A nanobody against a bacterial DUF1801 domain-containing protein

The target, a DUF1801 domain-containing protein: MAKKAIPADVQQRAVEVVERFNREVLGSDCICYVPRFKGVFLYLDRQGAAAPGPICRLKYTGSFEKWEFAIFKYSSMTYDSHEWMFPGSQFIDGTIEGAMKAGMEAYPG

The starting nanobody, numbered sequentially rather than by an antibody scheme: QVQLVESGGGLVQAGGSLRLSCAASGFTFRIATMAWFRRAPGKEREFVAYISGLFGTIEYTDSVKGRFTISRDHAKNTVSLQMNSLRPEDTAVYYCAKIDGPFGADIAYWGQGTRVTVSA

Here is the predicted structure of the unmutated complex.
Amino acid sequence: MAKKAIPADVQQRAVEVVERFNREVLGSDCICYVPRFKGVFLYLDRQGAAAPGPICRLKYTGSFEKWEFAIFKYSSMTYDSHEWMFPGSQFIDGTIEGAMKAGMEAYPG
Amino acid sequence: QVQLVESGGGLVQAGGSLRLSCAASGFTFRIATMAWFRRAPGKEREFVAYISGLFGTIEYTDSVKGRFTISRDHAKNTVSLQMNSLRPEDTAVYYCAKIDGPFGADIAYWGQGTRVTVSA
């Protein structure tokens, strides 16, 4: 089986969503999301005064509206797709926007 | 330094009301997600309510819905918990928390707690 990766057009579309959210919802350079891609995953990190810190990870499932969410847990230094007990989990709806809302609630900075 | 100072606890009869307050300093309050937890004698701390700063989201644990109201005052950097129709099972030490991650081990910032006792 060929190694799967997020198609380039999907990656560009995801970047546009993240940049729009940063600009229109957050409005501050200090708390902006920084997207990075590896394999089928989109990682959303928090850019602050120091180096970016992980917030969450999204797995591409072949649909732009069905990304699978995992919250980053600093207590274990892992992404956990089975963790539900965090503020903002109700925003998780398969979209990148919902994931970014959830990440801001759970890790407001 | 993050500081959270609770006040407003006390002794009250069942059916009564209390209002807890948490004075916050040392961080950007406007965007913070703030929560109340409680610890009953012999039990672990449990989630009561949270209020987020950016989106204004409010959630409660099922046992307090309709009786407790969380609120925040951005001018005073305070978060409050109005507790109505109190029951003996609400007896606990109540803690204010600044949320940075999932509940439990990822919460690093707690107040000292304020004791609430609800007598039958």

All structures and outcomes here are computed predictions, with nothing measured in a laboratory.

Mutant 1. F103Y, in CDR3, is predicted to stabilize the complex and is carried into the parent sequence. Like the phenylalanine, Tyr103 lies against target Met85, Phe86 and Pro87 and shares a backbone hydrogen bond with Met85. The new contacts appear elsewhere: binder Thr33 meets target Pro108, binder Thr57 meets target Phe91, and binder Tyr50 hydrogen-bonds to target Glu105. The added hydroxyl has no evident partner, so the benefit may come from a small shift in how the nanobody sits.

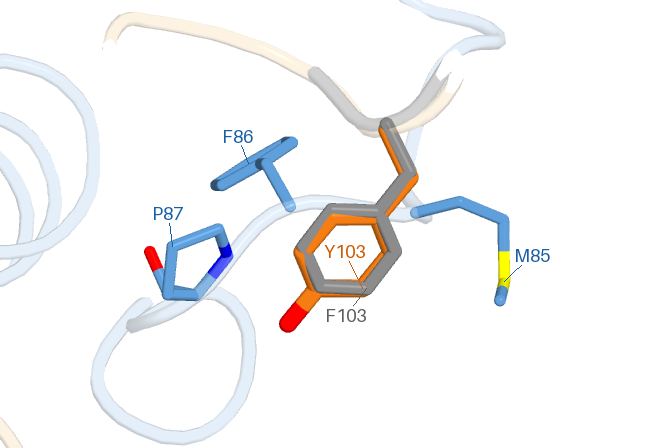
F103Y, with the old side chain in gray, the new one in orange, and target Met85, Phe86 and Pro87 in blue. The close-ups each come from a single predicted structure, whose polar contacts are dashed; a bond that most other predictions lack is treated as absent in the text.

Mutant 2. G101Y, in CDR3, is computed to be strongly unfavorable, and the parent sequence stands. Binder Gly101 forms a backbone-to-backbone hydrogen bond with target Ala106, whereas the mutant cannot be placed reliably on the target. Such a close approach of two main chains probably leaves little room for a side chain.

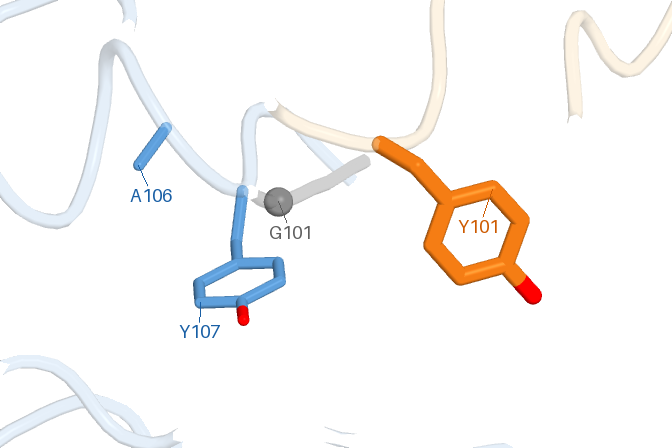
G101Y beside target Ala106 and Tyr107.

Mutant 3. With P102K, the nanobody is far less likely to bind than the parent sequence, by the model. The CDR3 proline rests against target Ile71, Glu83 and Phe86; with lysine, no dependable complex emerges. Proline plausibly both stiffens the loop and fits a partly nonpolar surface, roles that a flexible, charged chain would fill poorly even with a glutamate nearby.

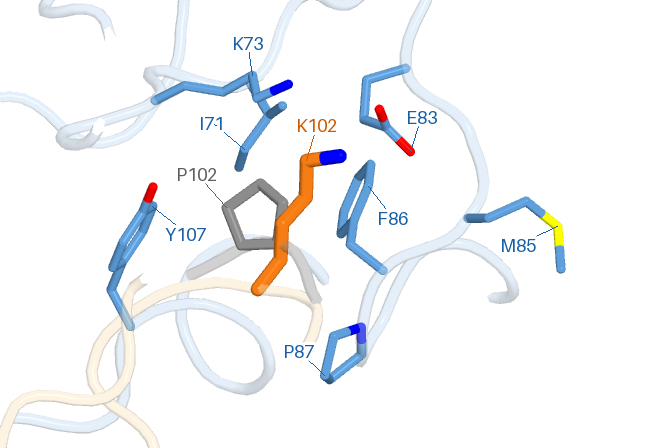
P102K among target residues including Ile71, Lys73, Glu83 and Phe86.

Mutant 4. S52L, in CDR2, is expected to hurt badly and is discarded. Binder Ser52 hydrogen-bonds to target Glu105. The mutant's position on the target is uncertain, but leucine cannot donate that bond and would presumably crowd the carboxylate with nonpolar bulk.

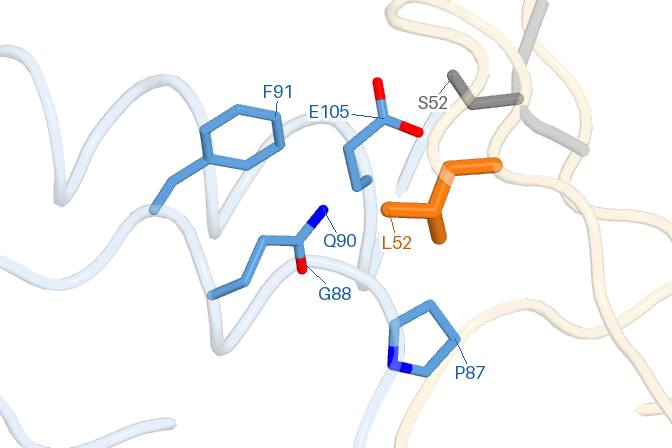
S52L with target Pro87, Gln90, Phe91 and Glu105.

Mutant 5. The CDR1 replacement T33F is predicted to destabilize the complex severely. In the parent sequence, Thr33 touches target Pro87 and Pro108 and hydrogen-bonds to the backbone of target Glu105. Phenylalanine yields no trustworthy arrangement, perhaps because it both removes the hydroxyl and overfills the space.

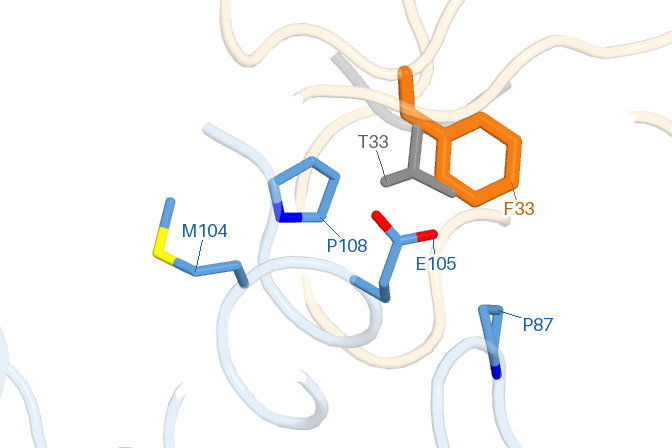
T33F near target Pro87, Met104, Glu105 and Pro108.

Mutant 6. L54Y, in CDR2, is computed to be favorable and joins F103Y in the parent sequence. Binder Leu54 contacts target Met104; the tyrosine keeps that contact and also reaches target Pro108. Aromatic rings pair well with methionine and proline, so wider coverage of this nonpolar patch is a likely source of the gain.

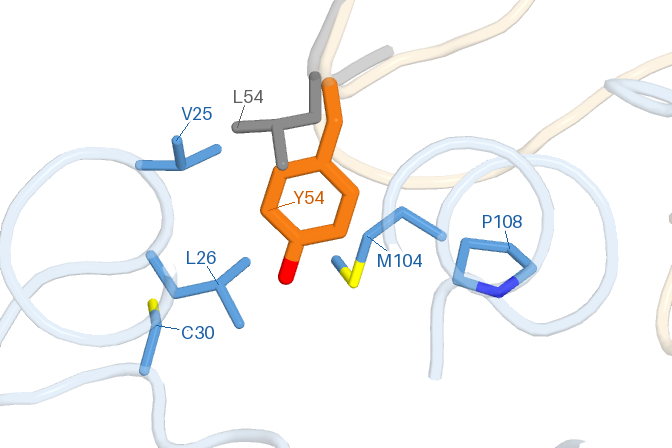
L54Y with target Val25, Leu26, Cys30, Met104 and Pro108.

Mutant 7. D100L, in CDR3, is expected to hurt relative to the new parent sequence. Binder Asp100 only grazes the target from Ala106 to Gly109, while leucine settles against target Tyr107. Binder Asp106 also gains a hydrogen bond to that tyrosine but loses its packing against target Ser75. The added contacts may come at the cost of the loop's preferred shape.

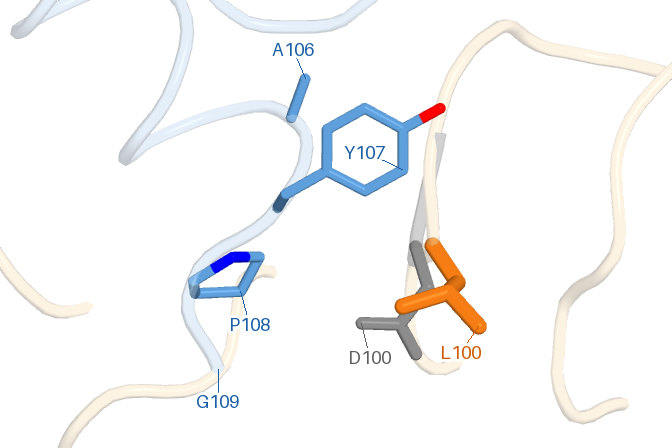
D100L alongside target Ala106, Tyr107, Pro108 and Gly109.

Mutant 8. E59S, in CDR2, is predicted to be roughly neutral and is not adopted. Binder Glu59 lies against target Gln90 and hydrogen-bonds to it, whereas the shorter serine hardly reaches it. That interaction appears to contribute little, as is common for polar contacts that compete with water.

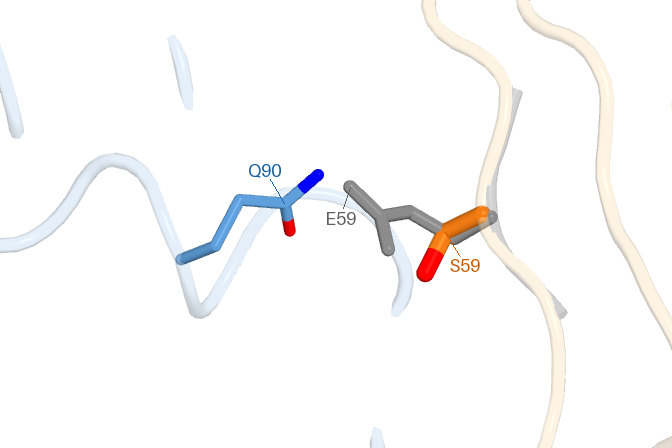
E59S next to target Gln90.

Mutant 9. Y54R makes the nanobody less likely to bind, by the model, so tyrosine stays. Arginine keeps the contact with target Met104, adds Leu26, and exchanges packing against Pro108 for a hydrogen bond to its backbone. Both it and binder Arg30 form salt bridges with target Asp29, while binder Tyr50 loses its bond to target Glu105. The new charge pairs apparently do not repay the loss of the ring and of that bond.

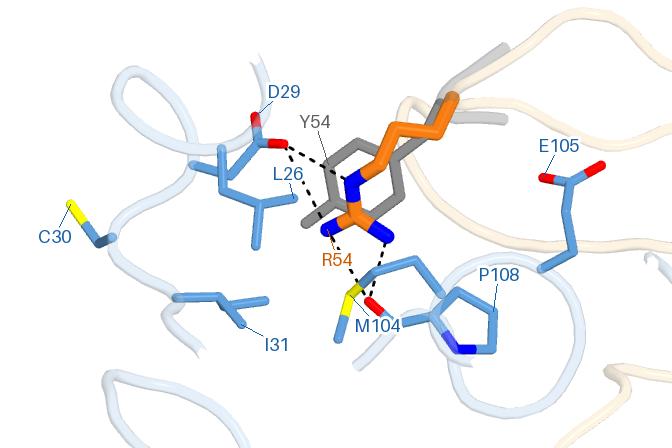
Y54R among target residues including Leu26, Asp29, Met104 and Pro108.

Mutant 10. G101Y, now made in the parent sequence that carries Tyr54, is again computed to be strongly unfavorable. The glycine's backbone bond to target Ala106 gives way to a complex with no well-defined geometry. The improvement in CDR2 evidently does not make this part of CDR3 more tolerant of bulk.

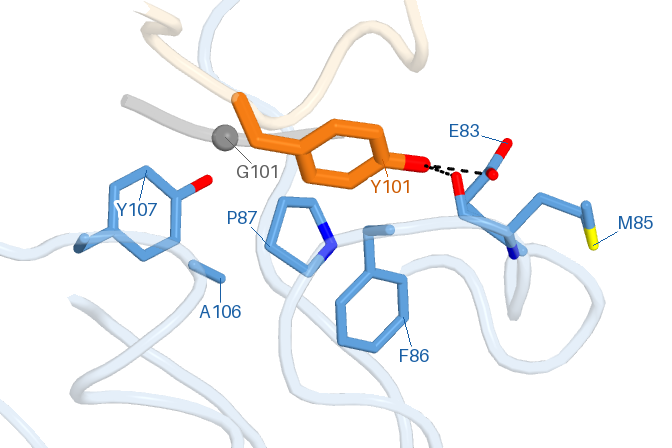
G101Y with target Glu83, Met85, Phe86, Pro87, Ala106 and Tyr107.

Mutant 11. T33V is predicted to destabilize the complex greatly. Valine preserves the parent sequence's contact with target Pro87 but not its hydrogen bond to the backbone of target Glu105. Binder Tyr50 also loses its bond to Glu105, and binder Glu59 leaves target Gln90. New contacts from binder Tyr54, Phe55 and Asp100 to target Arg46, Phe91 and Tyr107, respectively, do not compensate. Because valine is nearly the size of threonine, the result points to the hydroxyl as the important feature.

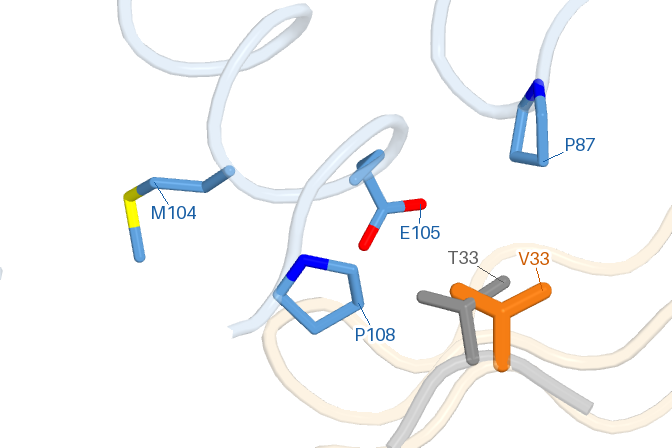
T33V beside target Pro87, Met104, Glu105 and Pro108.

Mutant 12. T33K is expected to hurt severely, and threonine is retained. In place of the contacts with target Pro87 and the Glu105 backbone, there is no credible docking. Lysine can donate hydrogen bonds, but its amine probably sits too far out to stand in for a short hydroxyl group.

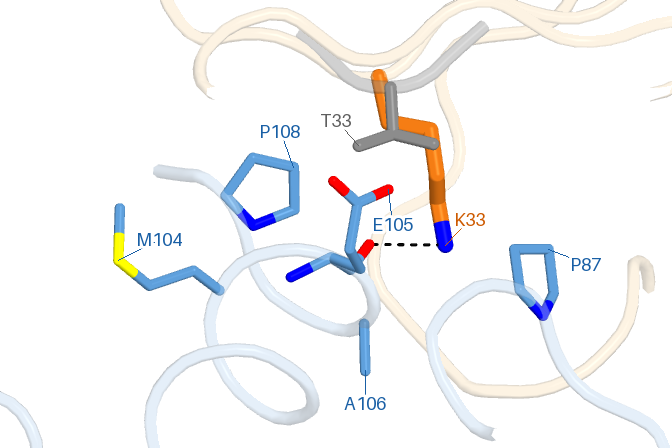
T33K with target Pro87, Met104, Glu105, Ala106 and Pro108.

Mutant 13. The CDR2 replacement T57R is computed to be unfavorable against the parent sequence. Threonine hydrogen-bonds to target Glu105; arginine forms no salt bridge there and instead lies along target Gln90 and Phe91. Binder Phe55 also picks up Phe91, and binder Glu59 loses its bond to Gln90. A well-placed hydroxyl seems to serve the target glutamate better than a nearby positive charge.

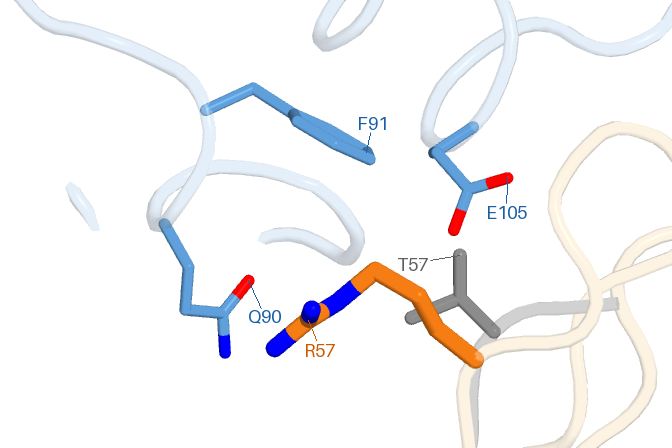
T57R near target Gln90, Phe91 and Glu105.

Mutant 14. With I31F in CDR1, the nanobody is less likely to bind than the parent sequence, by the model. Binder Ile31 merely brushes target Pro108 and Gly109, and phenylalanine makes only marginal contact with Pro108. These contacts do not explain the decline.

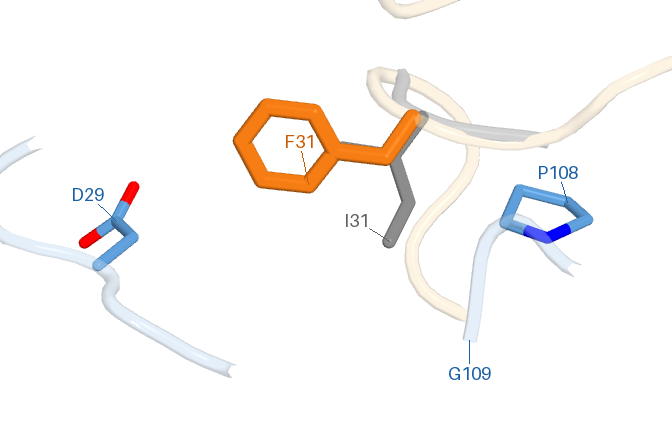
I31F with target Asp29, Pro108 and Gly109.

Mutant 15. F55N, in CDR2, is predicted to destabilize the complex sharply. In the parent sequence, the ring lies against target Val25, Lys101, Met104 and Glu105; with asparagine, the binding geometry is unresolved. These helical target residues offer nonpolar surface, including the carbon stems of the charged side chains, which a small amide probably cannot cover.

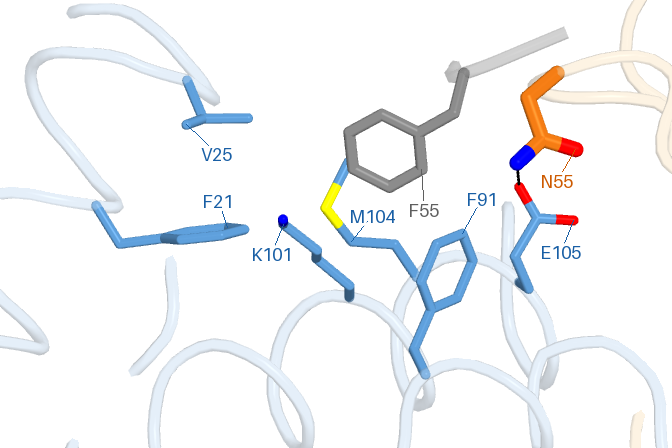
F55N among target Phe21, Val25, Phe91, Lys101, Met104 and Glu105.

Mutant 16. D100G is computed to be highly unfavorable and is dropped. Like the aspartate, glycine scarcely meets the target. Elsewhere, binder Tyr50 loses its bond to target Glu105, and binder Glu59 and Pro102 lose packing against target Gln90 and Ile71, although binder Arg30, Phe55 and Asp106 gain contacts with target Asp29, Phe91 and Tyr74. Together with D100L, this suggests that Asp100 helps to shape CDR3, which glycine may leave too flexible.

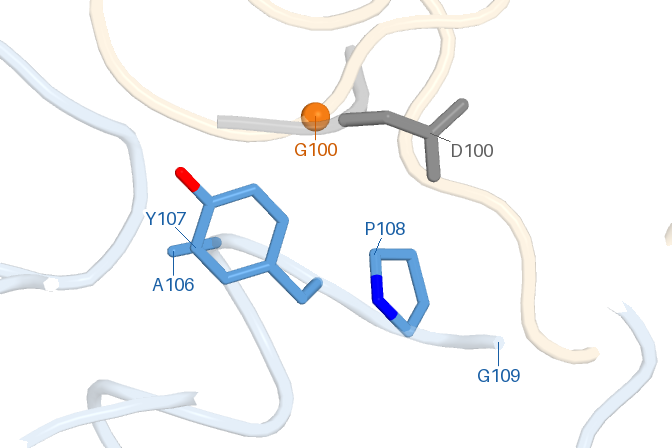
D100G alongside target Ala106, Tyr107, Pro108 and Gly109.

Mutant 17. Y54D leaves the nanobody much less likely to bind, by the model. The tyrosine of the parent sequence spans target Met104 and Pro108, whereas the mutant has no reliable placement. A short, charged group should suit that nonpolar patch poorly, and repulsion from target Asp29 could explain why aspartate fares worse than arginine.

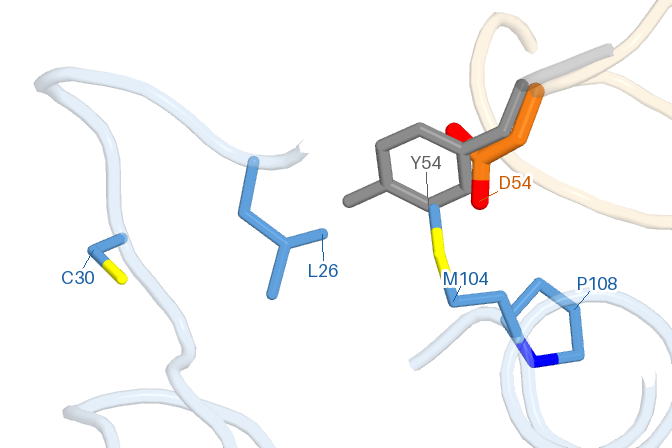
Y54D near target Leu26, Cys30, Met104 and Pro108.

Mutant 18. I99Q, in CDR3, is expected to hurt greatly, so isoleucine stays. Both side chains touch target Pro87, but with glutamine, binder Tyr50 and Glu59 lose their bonds to target Glu105 and Gln90. Binder Asp106 also loses packing against target Ser75, while binder Phe55 gains target Phe91. The branched, nonpolar isoleucine may seat the target proline in a way that keeps the surrounding contacts aligned.

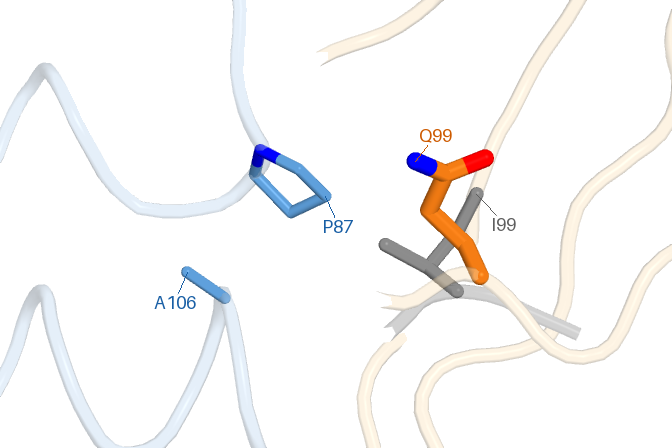
I99Q beside target Pro87 and Ala106.

Mutant 19. G101D is predicted to destabilize the complex severely compared with the parent sequence. Where glycine bonds to the backbone of target Ala106, aspartate gives no convincing fit. Since two very different side chains both fare badly, the position probably depends on glycine's small size or its unusual range of backbone angles.

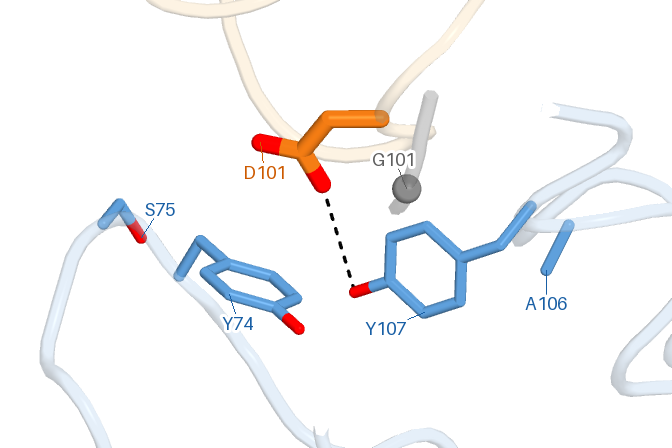
G101D with target Tyr74, Ser75, Ala106 and Tyr107.

The best design overall is F103Y+L54Y, which by the model is far more likely to bind than the starting nanobody and has a confidently predicted interface.

Its sequence: QVQLVESGGGLVQAGGSLRLSCAASGFTFRIATMAWFRRAPGKEREFVAYISGYFGTIEYTDSVKGRFTISRDHAKNTVSLQMNSLRPEDTAVYYCAKIDGPYGADIAYWGQGTRVTVSA

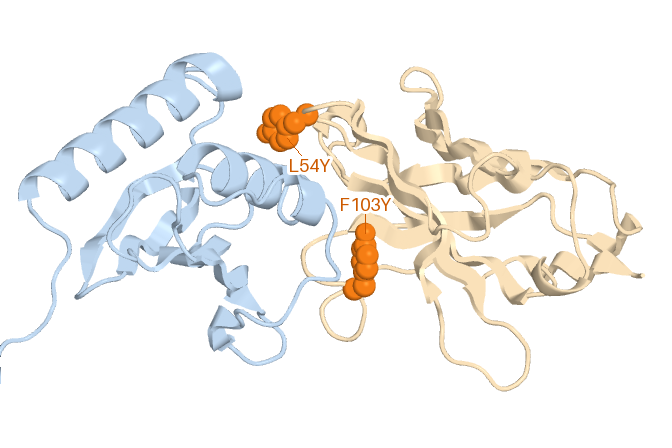
The whole final complex, with the target in pale blue, the binder in pale orange, and binder Tyr54 and Tyr103 as orange spheres.

The predictions favor a binder organized around target Glu105 and Pro87. Hydroxyl-bearing residues at binder positions 33, 50, 52 and 57 hydrogen-bond to the glutamate or its backbone, and the short Thr33, Ser52 and Thr57 outperform every replacement tried. Binder Thr33, Tyr50, Ile99 and Tyr103 enclose the proline, with a nonpolar side chain preferred at 99 and tyrosine preferred to phenylalanine at 103. Aromatic rings at binder positions 54 and 55 cover the patch around target Met104. In CDR3, Gly101 and Tyr103 pair with the target backbone, Pro102 fits against target Ile71 and Phe86, and Asp100 is best retained despite its slight contact. Binder Asp106 bonds to target Tyr74 and Ser75, although, like Tyr50, it is untested by replacement.

The predictions disfavor side chains at binder position 101, added bulk or a lost hydroxyl at 33, 52 and 57, charge at 54 or 102, amides at 55 or 99, and phenylalanine at 31. Binder Glu59 appears dispensable, and new salt bridges or extra packing are not expected to help when the hydrogen bonds around target Glu105 are lost in exchange.